Engineer: What surface does this nanobody cover on its target, the acyl-coenzyme A thioesterase THEM4 from Candidatus Cloacimonadota?

Target sequence: MENKEYQKCFVCGKENPIGLKVDFSLDDSGNATAKLMIASDYEGYPGVVHGGIISTLLDEAMAKAVFALGKAAFTANMSLKYRRQLSSNTPVTLEGRITTDRGRFIKTAATIFDDDGIYAEAEALFVLPRK

Starting nanobody: QVQLQESGGGLVQAGGSLRLSCAASGSGFIVLIMGWYRQAPGKQRELLASIASDGFTLYADSVKDRFTISRDNAKNTVYLQINSLKPEDTAVYYCNSFMLDADGDSYLYWGQGTQVTVSS

The predicted pose of the binder on its target:
Amino acid sequence: MENKEYQKCFVCGKENPIGLKVDFSLDDSGNATAKLMIASDYEGYPGVVHGGIISTLLDEAMAKAVFALGKAAFTANMSLKYRRQLSSNTPVTLEGRITTDRGRFIKTAATIFDDDGIYAEAEALFVLPRK
Amino acid sequence: QVQLQESGGGLVQAGGSLRLSCAASGSGFIVLIMGWYRQAPGKQRELLASIASDGFTLYADSVKDRFTISRDNAKNTVYLQINSLKPEDTAVYYCNSFMLDADGDSYLYWGQGTQVTVSS
Repeated sequence: MENKEYQKCFVCGKENPIGLKVDFSLDDSGNATAKLMIASDYEGYPGVVHGGIISTLLDEAMAKAVFALGKAAFTANMSLKYRRQLSSNTPVTLEGRITTDRGRFIKTAATIFDDDGIYAEAEALFVLPRK
Repeated sequence: QVQLQESGGGLVQAGGSLRLSCAASGSGFIVLIMGWYRQAPGKQRELLASIASDGFTLYADSVKDRFTISRDNAKNTVYLQINSLKPEDTAVYYCNSFMLDADGDSYLYWGQGTQVTVSS
């Protein structure tokens, strides 16, 4: 049985009743990936996924890419571009990757997309615990 | 001083299983993440699975159906159960650990590796 605290994580916890329940893994390129549909419970406008939920997903994808380096780090800043409105219950792929690893400072990027293109993308700077 | 001690490797027939262990020893540190990697001759080292102190796990797609990572936080020990082994799983398996020292500085330590050989 997995740790109860892990199961309550808002993005990936399996036992969080309001959680997004995203299941990340690593692809052959070392990118953190997940496939998901976002339920209507997470809408901002009728039929449309809240932009804040999209930003949470992108941040977590990038955090999982950093975790795949075997490191723990904090998001220092993040910028997002919203390209297309994402309807609820739309199958999408979420991908996070490392763009630059400079030891204590790690640059990342993430995309949420389907076969027709990109819904949103983000870049972020992650910082390891102090030195 | 921090040391990572890997064990559990060996020779096994295709279809078999092994349980790898990696213990972090020493004092004055907090273990945040432990992970398992492998490197076959002539190939790059690849992440197989990692686990955080809070229980979060991340698996490579290529092994998630056959490999299971687990931990014992009280012993600072991580385990990798590797099932349904194939000859292409033959490699040196490495443990690593991301830790904080008493001053809050972060370090990534690697083990020496343990050989896994899968015969057909």

Analyst: It covers a helix bearing the target's K64, F67 and A68, the following G70–A72 loop, the F24–L26 strand and the C-terminal tail. The binder's CDR2 lies against helix and strand, I33 in CDR1 meets helix and loop, and CDR3 spans loop and tail. Numbering is sequential along each chain, with no antibody scheme.

Every structure and binding effect here is computed, not measured. Each variant is compared with the parent, the best design so far.

Engineer: How does D103E in CDR3 affect affinity?

Analyst: It has no discernible effect on predicted affinity. The substitution lengthens an acidic side chain, but neither version holds a target contact. The binder's framework Y37 gains a hydrogen bond to the target's G70 backbone, without evident benefit. The parent stays.

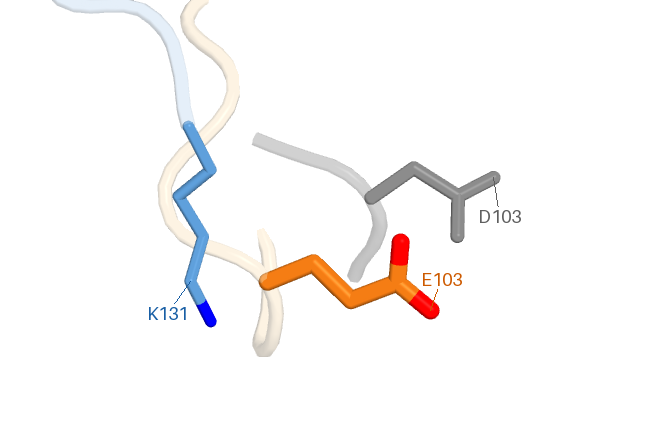
D103E near the target's K131, with the old side chain gray, the new one orange and target residues blue. Dashes in these pictures mark polar contacts in a single prediction; the text counts only contacts that most of the models share.

Engineer: Does the nanobody bind better with L58I, F98D and G104Y together?

Analyst: No, it is predicted to bind far worse, with no reliable docked arrangement. In the parent, L58 in CDR2 fits between the target's strand and helix, and F98 in CDR3 rests on G70–A72, L128 and P129. G104 only grazes the tail. Replacing a packed ring with a charge looks costly, but the three substitutions share the blame and are all dropped.

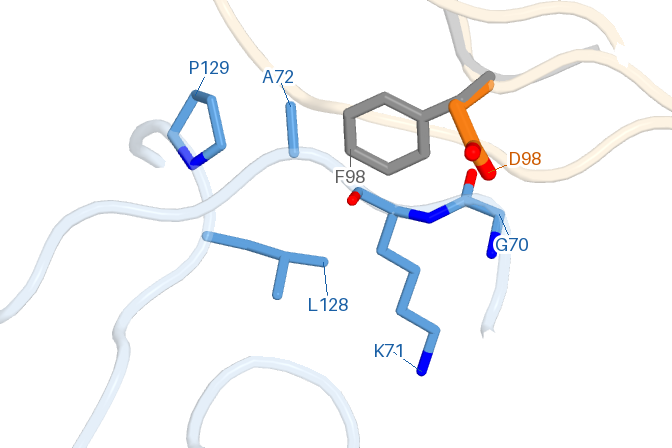
F98D laid onto the parent's pose, with the target's G70–A72, L128 and P129.

Engineer: With S53D in CDR2, is binding tightened or loosened?

Analyst: Loosened, by the look of the prediction. Neither serine nor aspartate keeps hold of the target, so the contacts don't explain it. The serine stays.

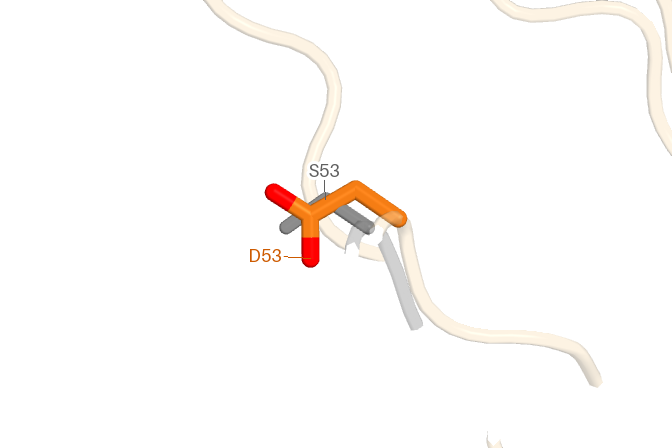
S53D, with no target residue close enough to draw.

Engineer: Where would you sort D54Y: stronger binder, weaker binder or no change?

Analyst: A much stronger predicted binder. The aspartate in CDR2 only brushes the target's E5 and Y6, whereas tyrosine packs against Y6. Aromatic packing probably helps, and so may removing a negative charge near E5. Although the binder's L58 loses contact with the target's L26, this variant becomes the parent.

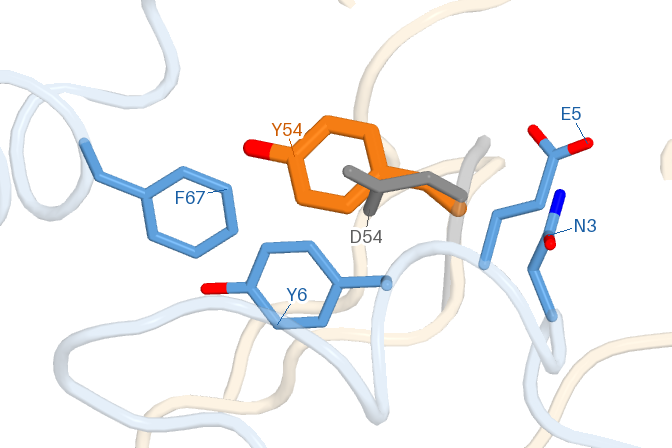
D54Y with the target's N3, E5, Y6 and F67.

Engineer: Before I order F29Y, M99R and D103E together, do they hurt binding?

Analyst: No, they are predicted to help. None of these positions, in CDR1 and CDR3, touches the target steadily before or after. Elsewhere, the binder's Y37 gains a hydrogen bond to the target's G70 backbone, and its L108 packs against the target's K71.

The benefit may be indirect, and no single substitution can claim it. D103E alone gave that same hydrogen bond in the starting design without improving it. All three carry forward into the new parent.

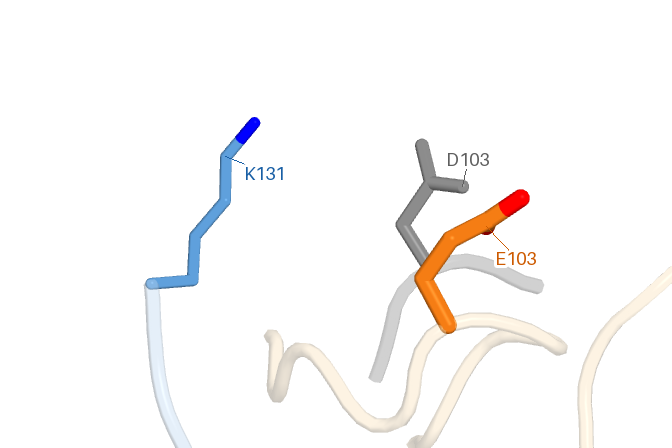
D103E in the combined variant, with the target's K131.

Engineer: Evaluate the effect of I33L on affinity.

Analyst: Predicted affinity decreases. Isoleucine sits on the target's F67, K71 and A72, and leucine trades A72 for G70. The binder's L32 and F98 pick up packing on A72 and P129 respectively, but its S50 loses F67 and its L58 loses A68. Moving the side-chain branch seems to unsettle the fit along the helix, so isoleucine stays.

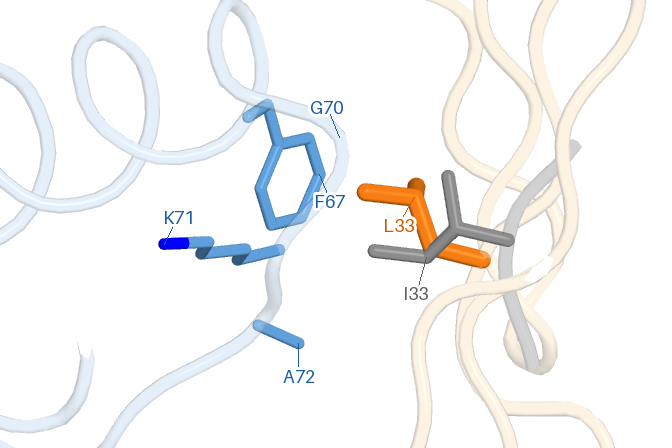
I33L with the target's F67, G70, K71 and A72.

Engineer: Is binding any better with F98I?

Analyst: No, far worse in the prediction, which no longer places the nanobody with any certainty. The parent's phenylalanine lies on the target's K71, A72 and L128. Isoleucine is also hydrophobic, so the broad, flat ring appears to matter in bridging loop and tail. That fits the earlier variant containing F98D, and the parent keeps its phenylalanine.

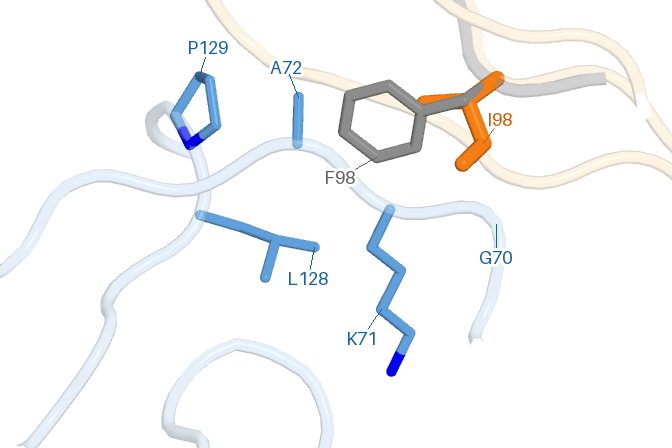
F98I laid onto the parent's pose, with the target's G70–A72, L128 and P129.

Engineer: Do G55D, L58P and G104R together tighten or loosen binding?

Analyst: They loosen it greatly, going by the model, and no dependable complex emerges. In the parent, G55 skims the target's N3 and G104 skims P129 and R130, while L58 packs on F24, S25, F67 and A68.

Proline could remove that packing and distort the backbone beside the binder's Y59, which pairs with the target's strand. Replacing glycines may also strain the loops. These causes can't be separated, and none of the substitutions is kept.

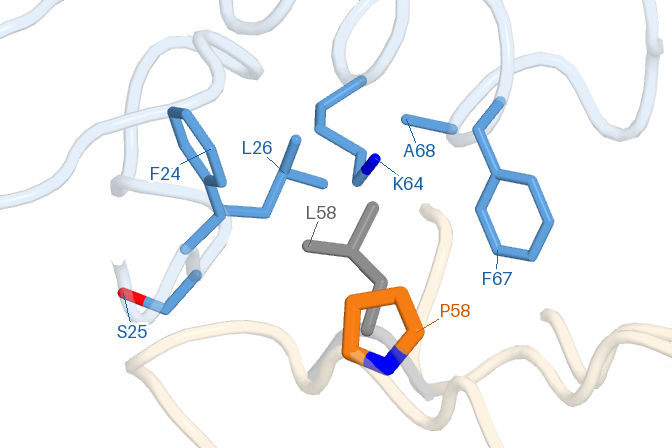
L58P laid onto the parent's pose, with the target's F24–L26, K64, F67 and A68.

Engineer: Which bin does L32Q in CDR1 fall into: stronger, weaker or unchanged?

Analyst: Much weaker, as modelled. Leucine makes only glancing contact with the target's A72, and glutamine makes none that lasts. The binder's D61 gains contact with the target's D27, but its Y37 loses hydrogen bonds to the A68 and G70 backbone, and its S106 comes off P129. The leucine may support the surrounding binding surface through hydrophobic packing, and it stays.

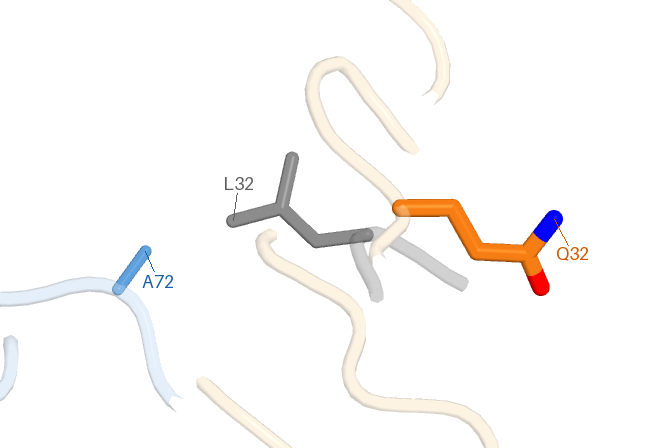
L32Q with the target's A72.

Engineer: If I put F56I on the order sheet, does binding suffer?

Analyst: Yes, it is expected to. This CDR2 phenylalanine packs among the target's Y6, C12, K64 and F67, and isoleucine only grazes them. The smaller side chain apparently lacks the reach to fill that space, so the parent stands.

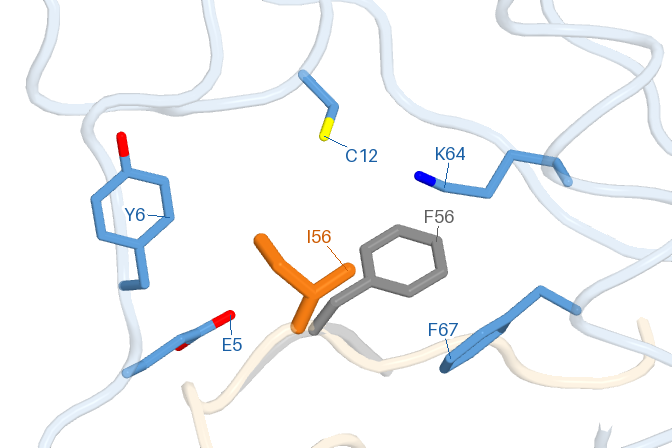
F56I with the target's E5, Y6, C12, K64 and F67.

Engineer: What do A52Y, Y54K and Y107D together do to affinity?

Analyst: Computed affinity decreases sharply. Tyrosine at binder position 52 still packs on the target's F67, as alanine does. Lysine at 54 keeps the parent's backbone hydrogen bond with the target's Y6 but loses the packing against it. Position 107 in CDR3 has no stable contact either way, yet the neighboring D105 and S106 lose their packing on the target's K131 and P129.

Losing the ring at 54 is a plausible contributor, though this variant doesn't isolate it. The set is discarded.

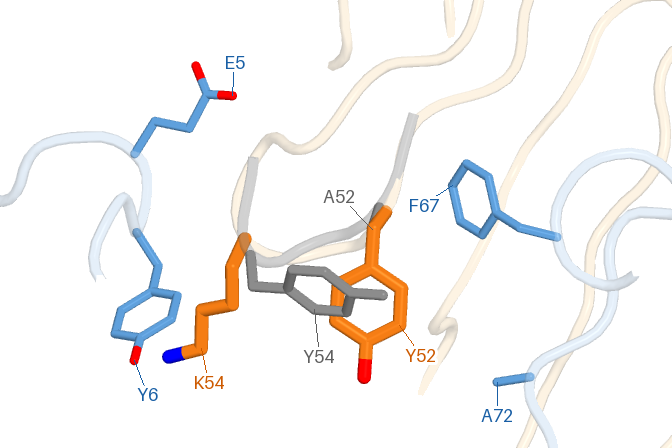
Y54K and A52Y with the target's E5, Y6, F67 and A72.

Engineer: Does L58F make it bind better?

Analyst: No, predicted binding is far worse, and the nanobody finds no convincing position. Leucine is enclosed by the target's F24, S25, F67 and A68, where a rigid, larger ring probably doesn't fit. The isoleucine and proline variants also fared badly, though with other substitutions present. This site seems to select for shape as well as hydrophobicity, and leucine stays.

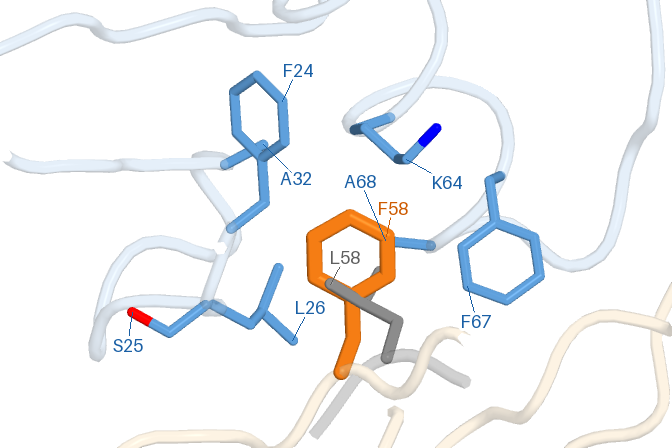
L58F laid onto the parent's pose, with the target's F24–L26, A32, K64, F67 and A68.

Engineer: Is binding tighter or looser with A102R in CDR3?

Analyst: Seemingly neither, according to the prediction. Neither residue engages the target, so the long, charged side chain presumably sits in solvent. The parent is unchanged.

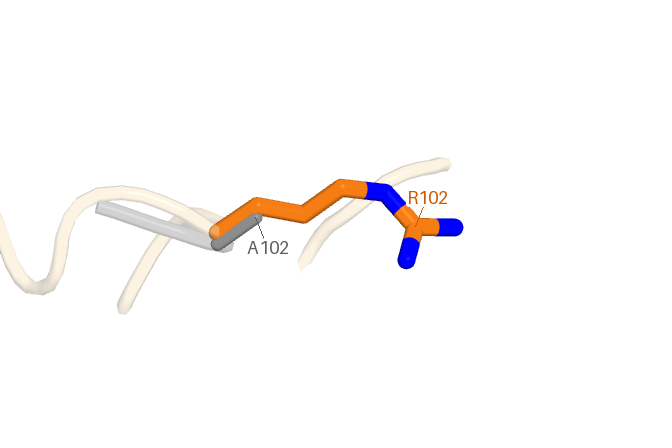
A102R, with no target residue near enough to show.

Engineer: Sort Y54D for me: stronger, weaker or no change?

Analyst: A far weaker predicted binder. Restoring aspartate preserves the backbone hydrogen bond with the target's Y6 but removes the packing against it. Lysine showed the same contact pattern with the opposite charge, which suggests that the ring matters more than simply avoiding an acid. Tyrosine stays.

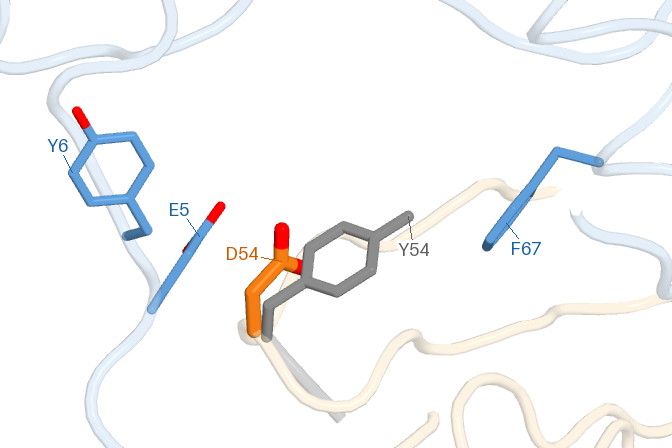
Y54D with the target's E5, Y6 and F67.

Engineer: Would ordering L108R in CDR3 cost me any binding?

Analyst: Yes, predicted binding suffers badly. Leucine packs on the target's K71, whereas arginine packs on G70 and hydrogen-bonds to the backbone of L69 and G70. The binder's Y37 loses its bonds to A68 and G70, and its S106 leaves P129, while its D61 gains contact with D27.

Arginine may be competing with Y37 for the same stretch of backbone, and it brings a positive charge near K71. The new bonds apparently don't cover the losses, so leucine stays.

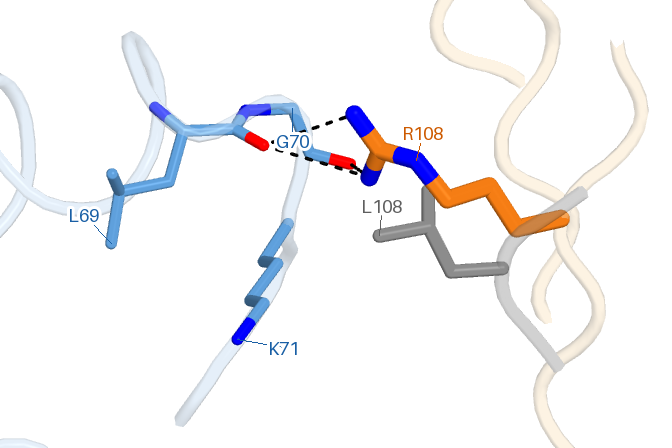
L108R with the target's L69, G70 and K71.

Engineer: Which design comes out best overall?

Analyst: The parent carrying F29Y, D54Y, M99R and D103E. It is predicted to bind far better than the starting design, with moderate confidence in the modelled interface.

Final sequence: QVQLQESGGGLVQAGGSLRLSCAASGSGYIVLIMGWYRQAPGKQRELLASIASYGFTLYADSVKDRFTISRDNAKNTVYLQINSLKPEDTAVYYCNSFRLDAEGDSYLYWGQGTQVTVSS

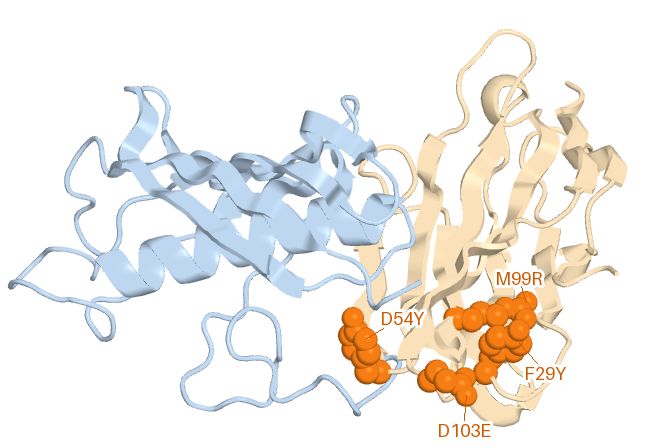
The final complex, with the target pale blue, the binder pale orange and side chains that differ from the start as orange spheres.

Engineer: So what does this target want from a binder?

Analyst: The predictions favor closely fitted hydrophobic side chains around the target's F67, with aromatic rings reaching outward. On the binder, that means tyrosine at 54 against Y6, phenylalanine at 56 among Y6, C12, K64 and F67, and phenylalanine at 98 between loop and tail. It also means leucine at 58 between strand and helix, isoleucine at 33, and leucines at 32 and 108.

The favored design keeps hydrogen bonds from its Y37 to the target's A68 and G70 backbone, from its Y59 and D61 to the strand, and from its S106 to P129.

The predictions argue against shrinking the rings, enlarging L58, reshaping I33, or placing polar or charged residues at 32, 54 or 108. Positions 102 and 103 tolerate the substitutions tried, but S53D shows that even a residue with no target contact can carry a predicted cost.